The target is an AraC family transcriptional regulator from Paraflavitalea.

Target sequence: MKEVSTLSHQDLEKVLEAARIIENNLKYHYRIPELAEKLLINKNKLKEDFKTAFGIGPYAFLLQKRLEKAKILLMADVNIRSIALSLGFVGYHAETNFIKFFKKNMHQPPAAWRRDQLKNGRIEEANKQSA

Starting nanobody, numbered sequentially along the chain: QVQLVESGGGLVRTGGSLRLSCAASGSTHGFLITKWYRQAPGLQREWIATILPAGKTFYASSVEGRFTGSRENEETVYLYLNNLEPEDTAVYYCEVVDVTTEESYWGQGTQVTVSS

Backbone model:
Amino acid sequence: MKEVSTLSHQDLEKVLEAARIIENNLKYHYRIPELAEKLLINKNKLKEDFKTAFGIGPYAFLLQKRLEKAKILLMADVNIRSIALSLGFVGYHAETNFIKFFKKNMHQPPAAWRRDQLKNGRIEEANKQSA
Amino acid sequence: QVQLVESGGGLVRTGGSLRLSCAASGSTHGFLITKWYRQAPGLQREWIATILPAGKTFYASSVEGRFTGSRENEETVYLYLNNLEPEDTAVYYCEVVDVTTEESYWGQGTQVTVSS
């Protein structure tokens, strides 16, 4: 109870808006100073309050949301390169970097993960949840 | 659809304890805020606690020090009610809010009755 973050109601609302800004544009990596400026909050305070609210920082939040969106797109049979580009993996190595990202988090490559989901009959459940 | 089930209410004597639970299921993903409210007969609904996705909990002054919120996992939170007084008698409700969509979902409530 001592020295708990003084996350006020106003500060909480700004942190929640930061999360919405991030989720509404997964292709773009908003940096903390940029979010802080948009929300009229000190950047160190935003960093601290975001972690207090979510347990992770804004970049980790972005990556988690990208991963969730990637799973939705894989279940919708979107090709791997298109997924990578839509989620902000750019340049000649976009697909390769997306594959590394996905494998790190899901412990298998995207194509293998999709195939396993088809085999286990989970495509329809994921599509219903993602709408 | 998100479905909420509150449970754990009941009748206890003054000084007693209860554990309420709020379980969310269905198609929610990501980060949820869970809020607890109570409503005694003839009174307005009173906010009593908010549990953030990472588990940090805020309390109304009327319950701070006696009630403790905790997050079991992404779907389930508990509210521990300790040192209950007759004035704590109310229907207790949970509200779950999706942080990014701002959609909220309510349970039907669970009755807590504290006798002298």

All structures and binding outcomes here are computed predictions, not measurements.

## Variant 1

Should the binder mutations Thr100 to Tyr and Glu102 to Lys go into the affinity-maturation round?

Prediction: No; they seem to undermine binding severely. In the starting CDR3, Thr100 hydrogen-bonds to target Glu23, and Glu102 forms a salt bridge with target Arg20. The variant has no reliable pose, possibly in part because lysine brings a like charge to that arginine. The starting sequence remains the working design.

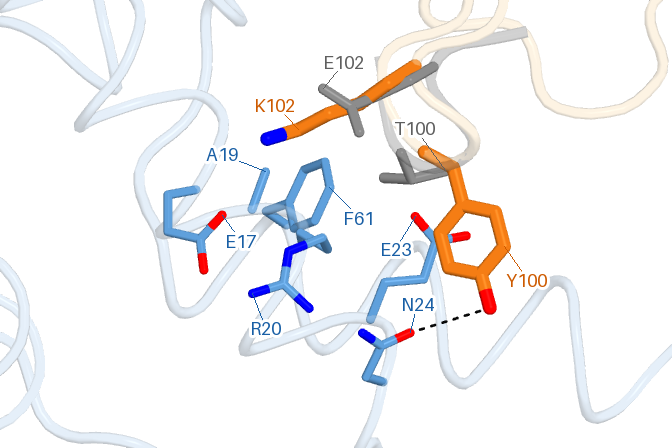
Thr100 to Tyr and Glu102 to Lys near target Arg20 and Glu23, with old side chains gray, new ones orange and target residues blue. Only one of the repeated predictions is pictured each time, with dashes for its possible hydrogen bonds; the text goes by what most predictions agree on, which may be fewer bonds.

## Variant 2

Which label fits Leu52 to Lys with Ala54 to Leu in CDR2: beneficial, detrimental or neutral?

Prediction: Strongly detrimental. Binder Leu52 ordinarily rests against target Leu12 and Ala53, while binder Ala54 makes a backbone-to-backbone hydrogen bond with that alanine. The variant cannot be placed with confidence. A charge in a nonpolar patch, or crowding at position 54, could be responsible.

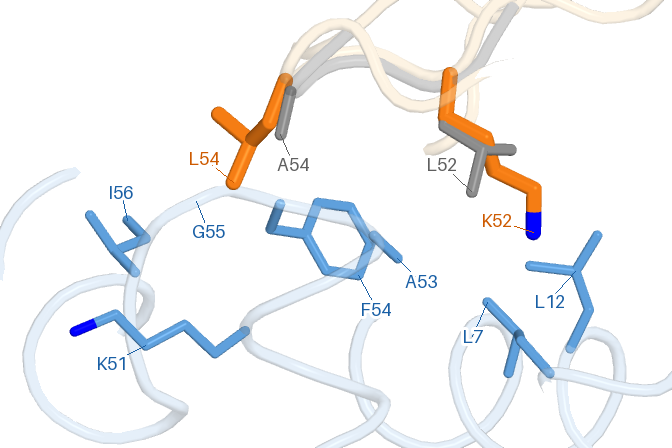
Leu52 to Lys and Ala54 to Leu, overlaid on the earlier pose near target Leu12, Ala53 and Phe54.

## Variant 3

How do His29 to Phe in CDR1 and Phe58 to His in CDR2 affect binding strength?

Prediction: It decreases sharply. Binder His29 has no lasting target contact, whereas Phe58 lies against target Leu7. No convincing complex emerges, perhaps because the smaller, more polar histidine is a poor partner for leucine.

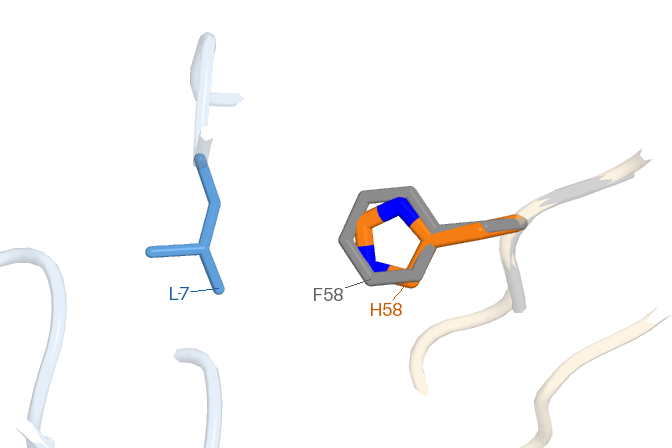
Phe58 to His, overlaid on the earlier pose beside target Leu7.

## Variant 4

Up, down or flat: binding after Ile33 to Leu in CDR1 and Lys56 to Tyr in CDR2?

Prediction: Up, by a large margin. Binder position 56 trades target Val4 for Leu7 and keeps Thr52. Leu33 only grazes target Leu16, which Ile33 packed against, while the binder's unchanged Phe58 now also reaches target Ser8, His9 and Leu12. Neighbouring aromatic rings may cover this patch better, though neither mutation is tested alone. This becomes the working design.

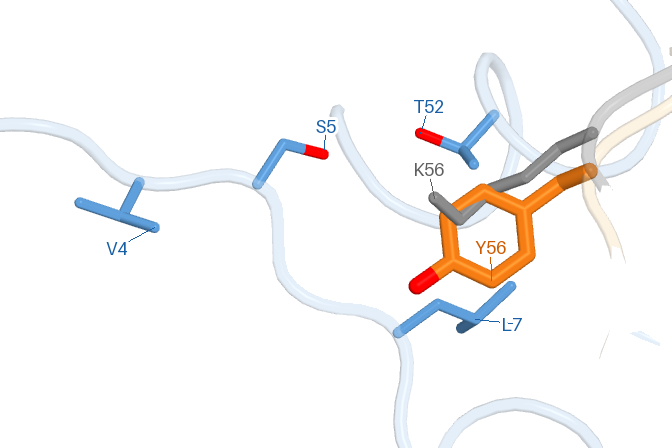
Lys56 to Tyr with target Val4, Ser5, Leu7 and Thr52.

## Variant 5

With binder Leu52 to Pro and Phe58 to Tyr, is binding tightened or loosened?

Prediction: Greatly loosened, by the look of it. Both original residues touch target Leu12, and the variant finds no dependable pose. Proline may distort the CDR2 backbone while removing leucine's packing, but the pair does not separate the two effects.

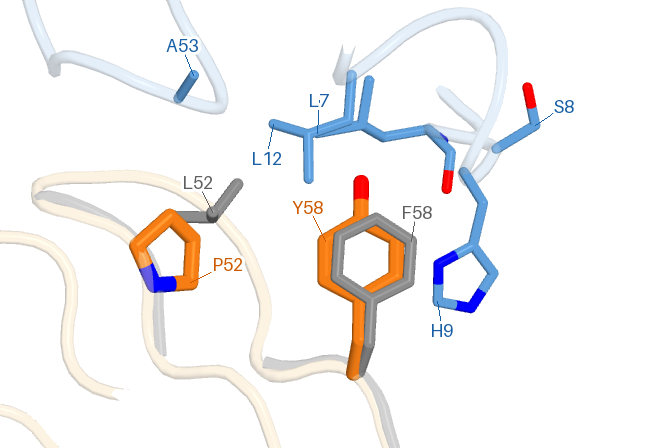
Leu52 to Pro and Phe58 to Tyr, overlaid on the earlier pose near target Leu7, Leu12 and Ala53.

## Variant 6

Should binder Tyr56 to Phe and Phe58 to Trp go into affinity maturation?

Prediction: No; they seem to weaken binding greatly. Phe56 still meets target Leu7 and Thr52. Trp58 keeps target Leu7, Ser8, His9 and Leu12, and adds a hydrogen bond to the Leu7 backbone. These contacts do not explain the loss.

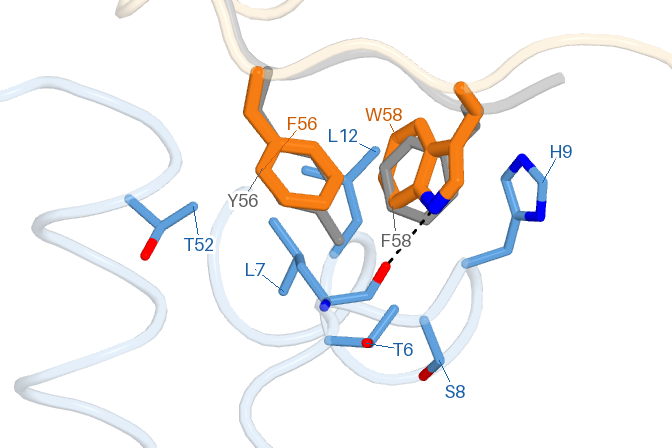
Tyr56 to Phe and Phe58 to Trp with target Leu7, His9, Leu12 and Thr52.

## Variant 7

Is Phe31 to Leu in CDR1, with Phe58 to Leu in CDR2, beneficial, detrimental or neutral?

Prediction: Detrimental. Binder Phe31 spans target Phe54, Ile56, Phe61, Gln64 and Lys65, but Leu31 reaches only the phenylalanines. Leu58 keeps only target His9. Leucine is still hydrophobic, yet seems to lack the breadth of a ring for these surfaces.

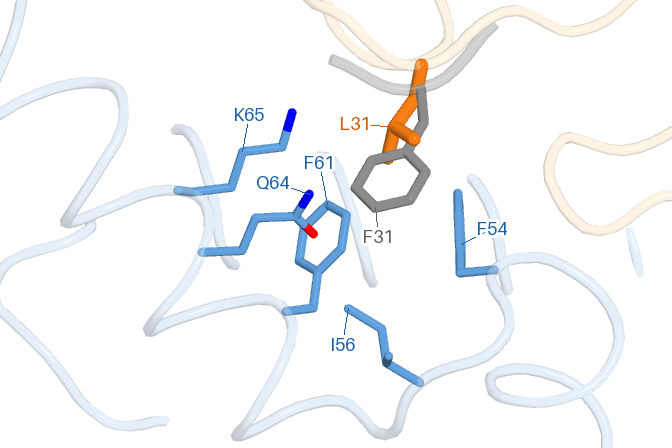
Phe31 to Leu among target Phe54, Ile56, Phe61, Gln64 and Lys65.

## Variant 8

What is the impact of binder Phe31 to Leu and Ala54 to Ser on binding strength?

Prediction: It decreases. Leu31 again gives up target Ile56, Gln64 and Lys65. Ser54 preserves alanine's contacts and adds hydrogen bonds to the backbone of target Thr52 and Ala53, which apparently do not make up for the lost packing.

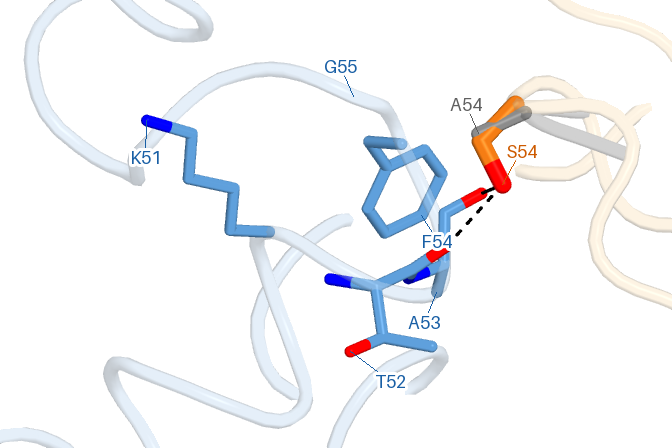
Ala54 to Ser beside target Thr52, Ala53 and Phe54.

## Variant 9

Up, down or flat: binding after Pro53 to Ile in CDR2 and Thr100 to Ser in CDR3?

Prediction: Far down. In the working design, Pro53 sits against target Phe54, and Thr100 against target Ala19 and Glu23. The variant's placement is uncertain. Losing proline's rigidity, threonine's methyl group or both may spoil the fit.

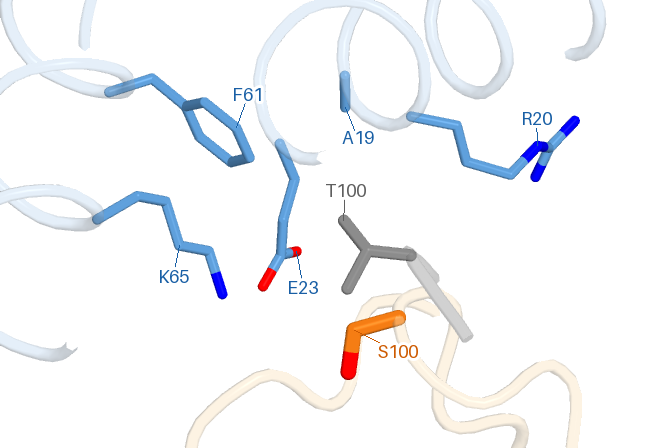
Thr100 to Ser, overlaid on the earlier pose near target Ala19, Arg20 and Glu23.

## Variant 10

With binder Tyr56 to Asp and Thr100 to Ile, does binding tighten or loosen?

Prediction: It appears to loosen drastically. No trustworthy pose results. Aspartate puts a short, charged group where a ring covered target Leu7 and Thr52, and isoleucine removes a hydroxyl near target Glu23. Either could be costly.

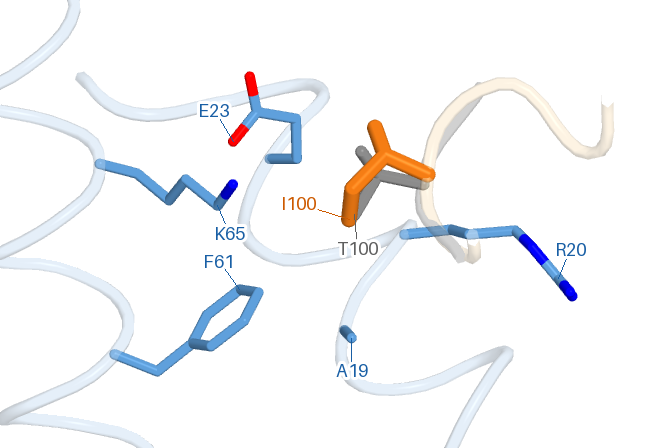
Thr100 to Ile with target Ala19, Arg20 and Glu23.

## Variant 11

Do Gly30 to Tyr in CDR1 and Glu102 to Tyr in CDR3 belong in the affinity-maturation round?

Prediction: No; they seem to undermine binding. Binder Gly30 only brushes target Lys65 and Glu68, whereas Tyr30 makes a backbone hydrogen bond to Glu68. Tyr102 still touches target Arg20, but a hydrogen bond replaces the salt bridge. The lost charge pairing is a plausible cause, as is the loss of glycine's flexibility.

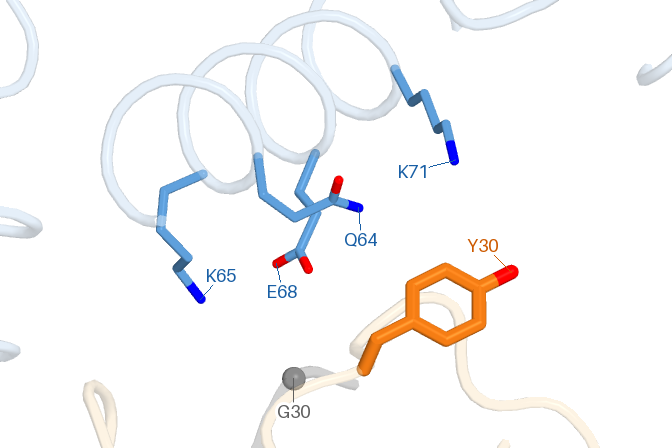
Gly30 to Tyr near target Gln64, Lys65, Glu68 and Lys71.

## Variant 12

Which label fits Leu32 to Tyr in CDR1 with Phe58 to Tyr in CDR2: beneficial, detrimental or neutral?

Prediction: Beneficial. Binder Tyr58 lets go of target Ser8 but keeps Leu7, His9 and Leu12, and hydrogen-bonds to the Leu7 backbone, as binder Tyr56 now does too. Position 32 has no persistent target contact before or after, though it could act indirectly. Since Tyr58 is accommodated here, proline looks the likelier problem in variant 5. Both mutations join the working design.

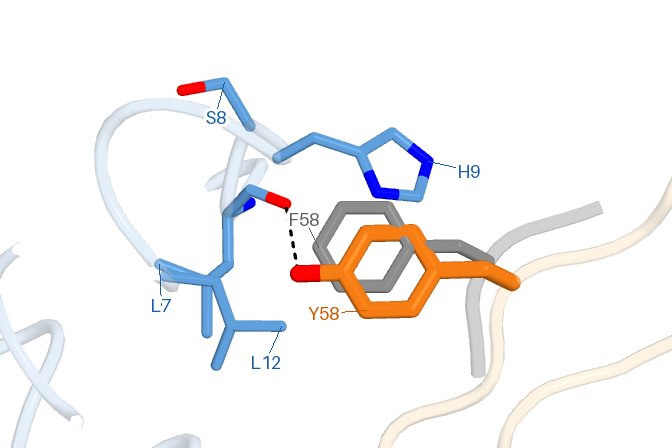
Phe58 to Tyr with target Leu7, Ser8, His9 and Leu12.

## Variant 13

What happens to binding strength with binder Pro53 to Leu and Glu102 to Asn?

Prediction: It decreases steeply. The mutations replace the proline resting on target Phe54 and remove the charge paired with target Arg20. The complex is no longer modelled reliably, and either change might account for that.

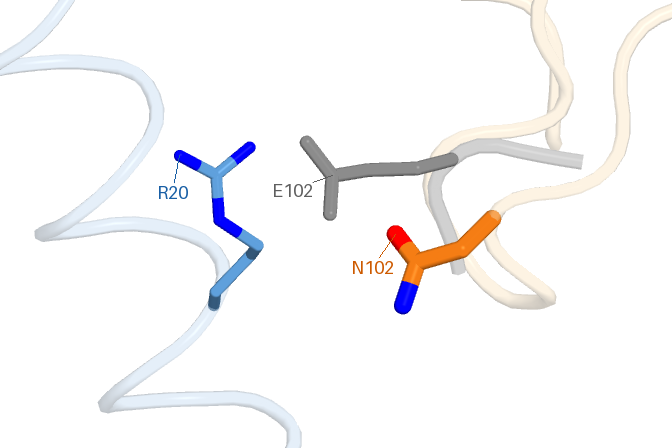
Glu102 to Asn, overlaid on the earlier pose beside target Arg20.

## Variant 14

Up, down or flat: binding after binder Pro53 to Met and Glu102 to Asp?

Prediction: Down, by a lot. Again no clear pose emerges. Aspartate keeps the charge but may be too short to pair well with target Arg20, and flexible methionine may not hold CDR2 against target Phe54 as proline does.

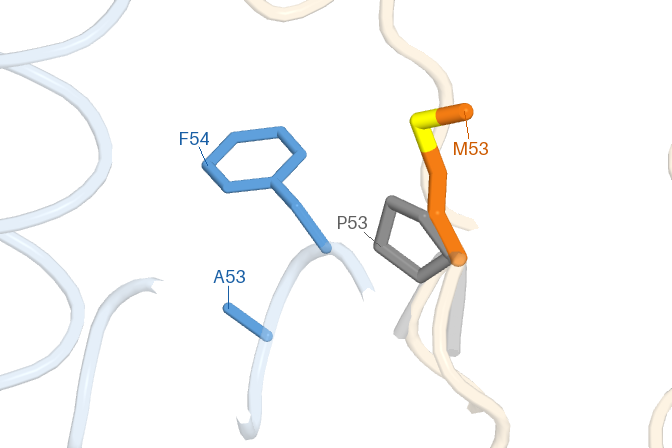
Pro53 to Met, overlaid on the earlier pose near target Ala53 and Phe54.

## Variant 15

With binder Phe31 to Leu and Tyr56 to Arg, is binding tightened or loosened?

Prediction: Much loosened, it seems. The variant lacks a credible pose. Leu31 covers less of the patch around target Phe61 in earlier variants, and charged arginine may be a poor substitute for tyrosine's packing and hydrogen bond at target Leu7.

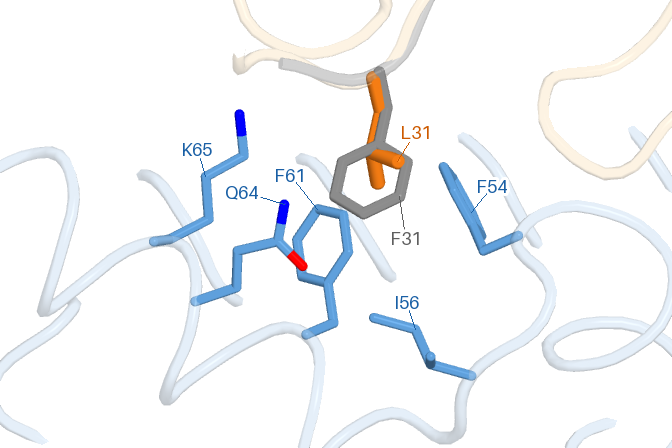
Phe31 to Leu, overlaid on the earlier pose among target Phe54, Ile56 and Phe61.

## Variant 16

Should binder Leu33 to His and Tyr58 to His go into affinity maturation?

Prediction: No; they seem to undermine binding badly. Leu33 lightly touches target Leu16, while Tyr58 lies across target Leu7, His9 and Leu12. With histidines there, the binder cannot be positioned reliably. As in variant 3, histidine may be too polar for leucine-rich surroundings.

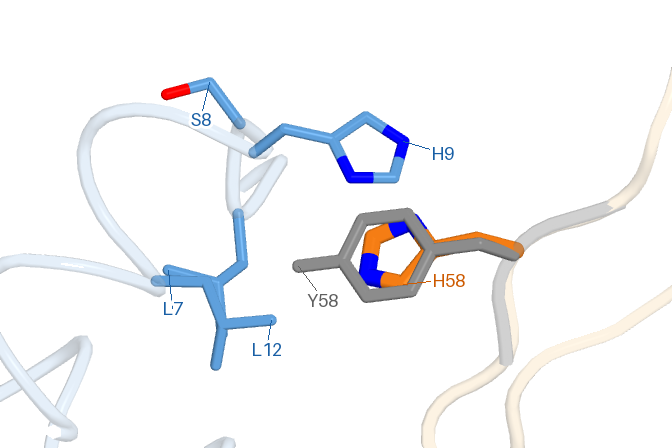
Tyr58 to His, overlaid on the earlier pose near target Leu7, His9 and Leu12.

## Which design comes out best?

Variant 12 does, carrying Leu32 to Tyr, Ile33 to Leu, Lys56 to Tyr and Phe58 to Tyr. It is predicted to bind far better than the starting nanobody, with a confidently modelled interface.

Final sequence: QVQLVESGGGLVRTGGSLRLSCAASGSTHGFYLTKWYRQAPGLQREWIATILPAGYTYYASSVEGRFTGSRENEETVYLYLNNLEPEDTAVYYCEVVDVTTEESYWGQGTQVTVSS

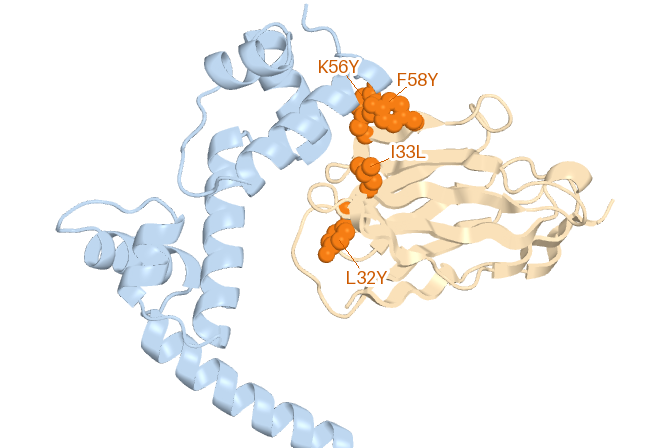
The final complex, with the target pale blue, the binder pale orange and side chains that differ from the start as orange spheres.

## What does this target want from a binder?

The predictions favor aromatic rings on two patches: binder Phe31 against the surface around target Phe54 and Phe61, and binder Tyr56 and Tyr58 around target Leu7, where they combine packing with hydrogen bonds to its backbone. They also favor keeping nonpolar Leu52, rigid Pro53 and small Ala54 in CDR2, facing target Leu12, Ala53 and Phe54.

In CDR3, the favored design pairs Thr100's hydroxyl with target Glu23 and Glu102's negative charge with target Arg20. Binder Val99, never varied, packs against target Leu16 and Phe54 and makes a backbone hydrogen bond to Arg20.

Because mutations come in pairs, blame for any one is tentative. Still, the predictions argue against leucine at binder position 31, replacing Pro53, a charge at 56, histidine at 58 and giving up Glu102. They also caution against counting on extra hydrogen bonds to offset lost packing or a lost salt bridge.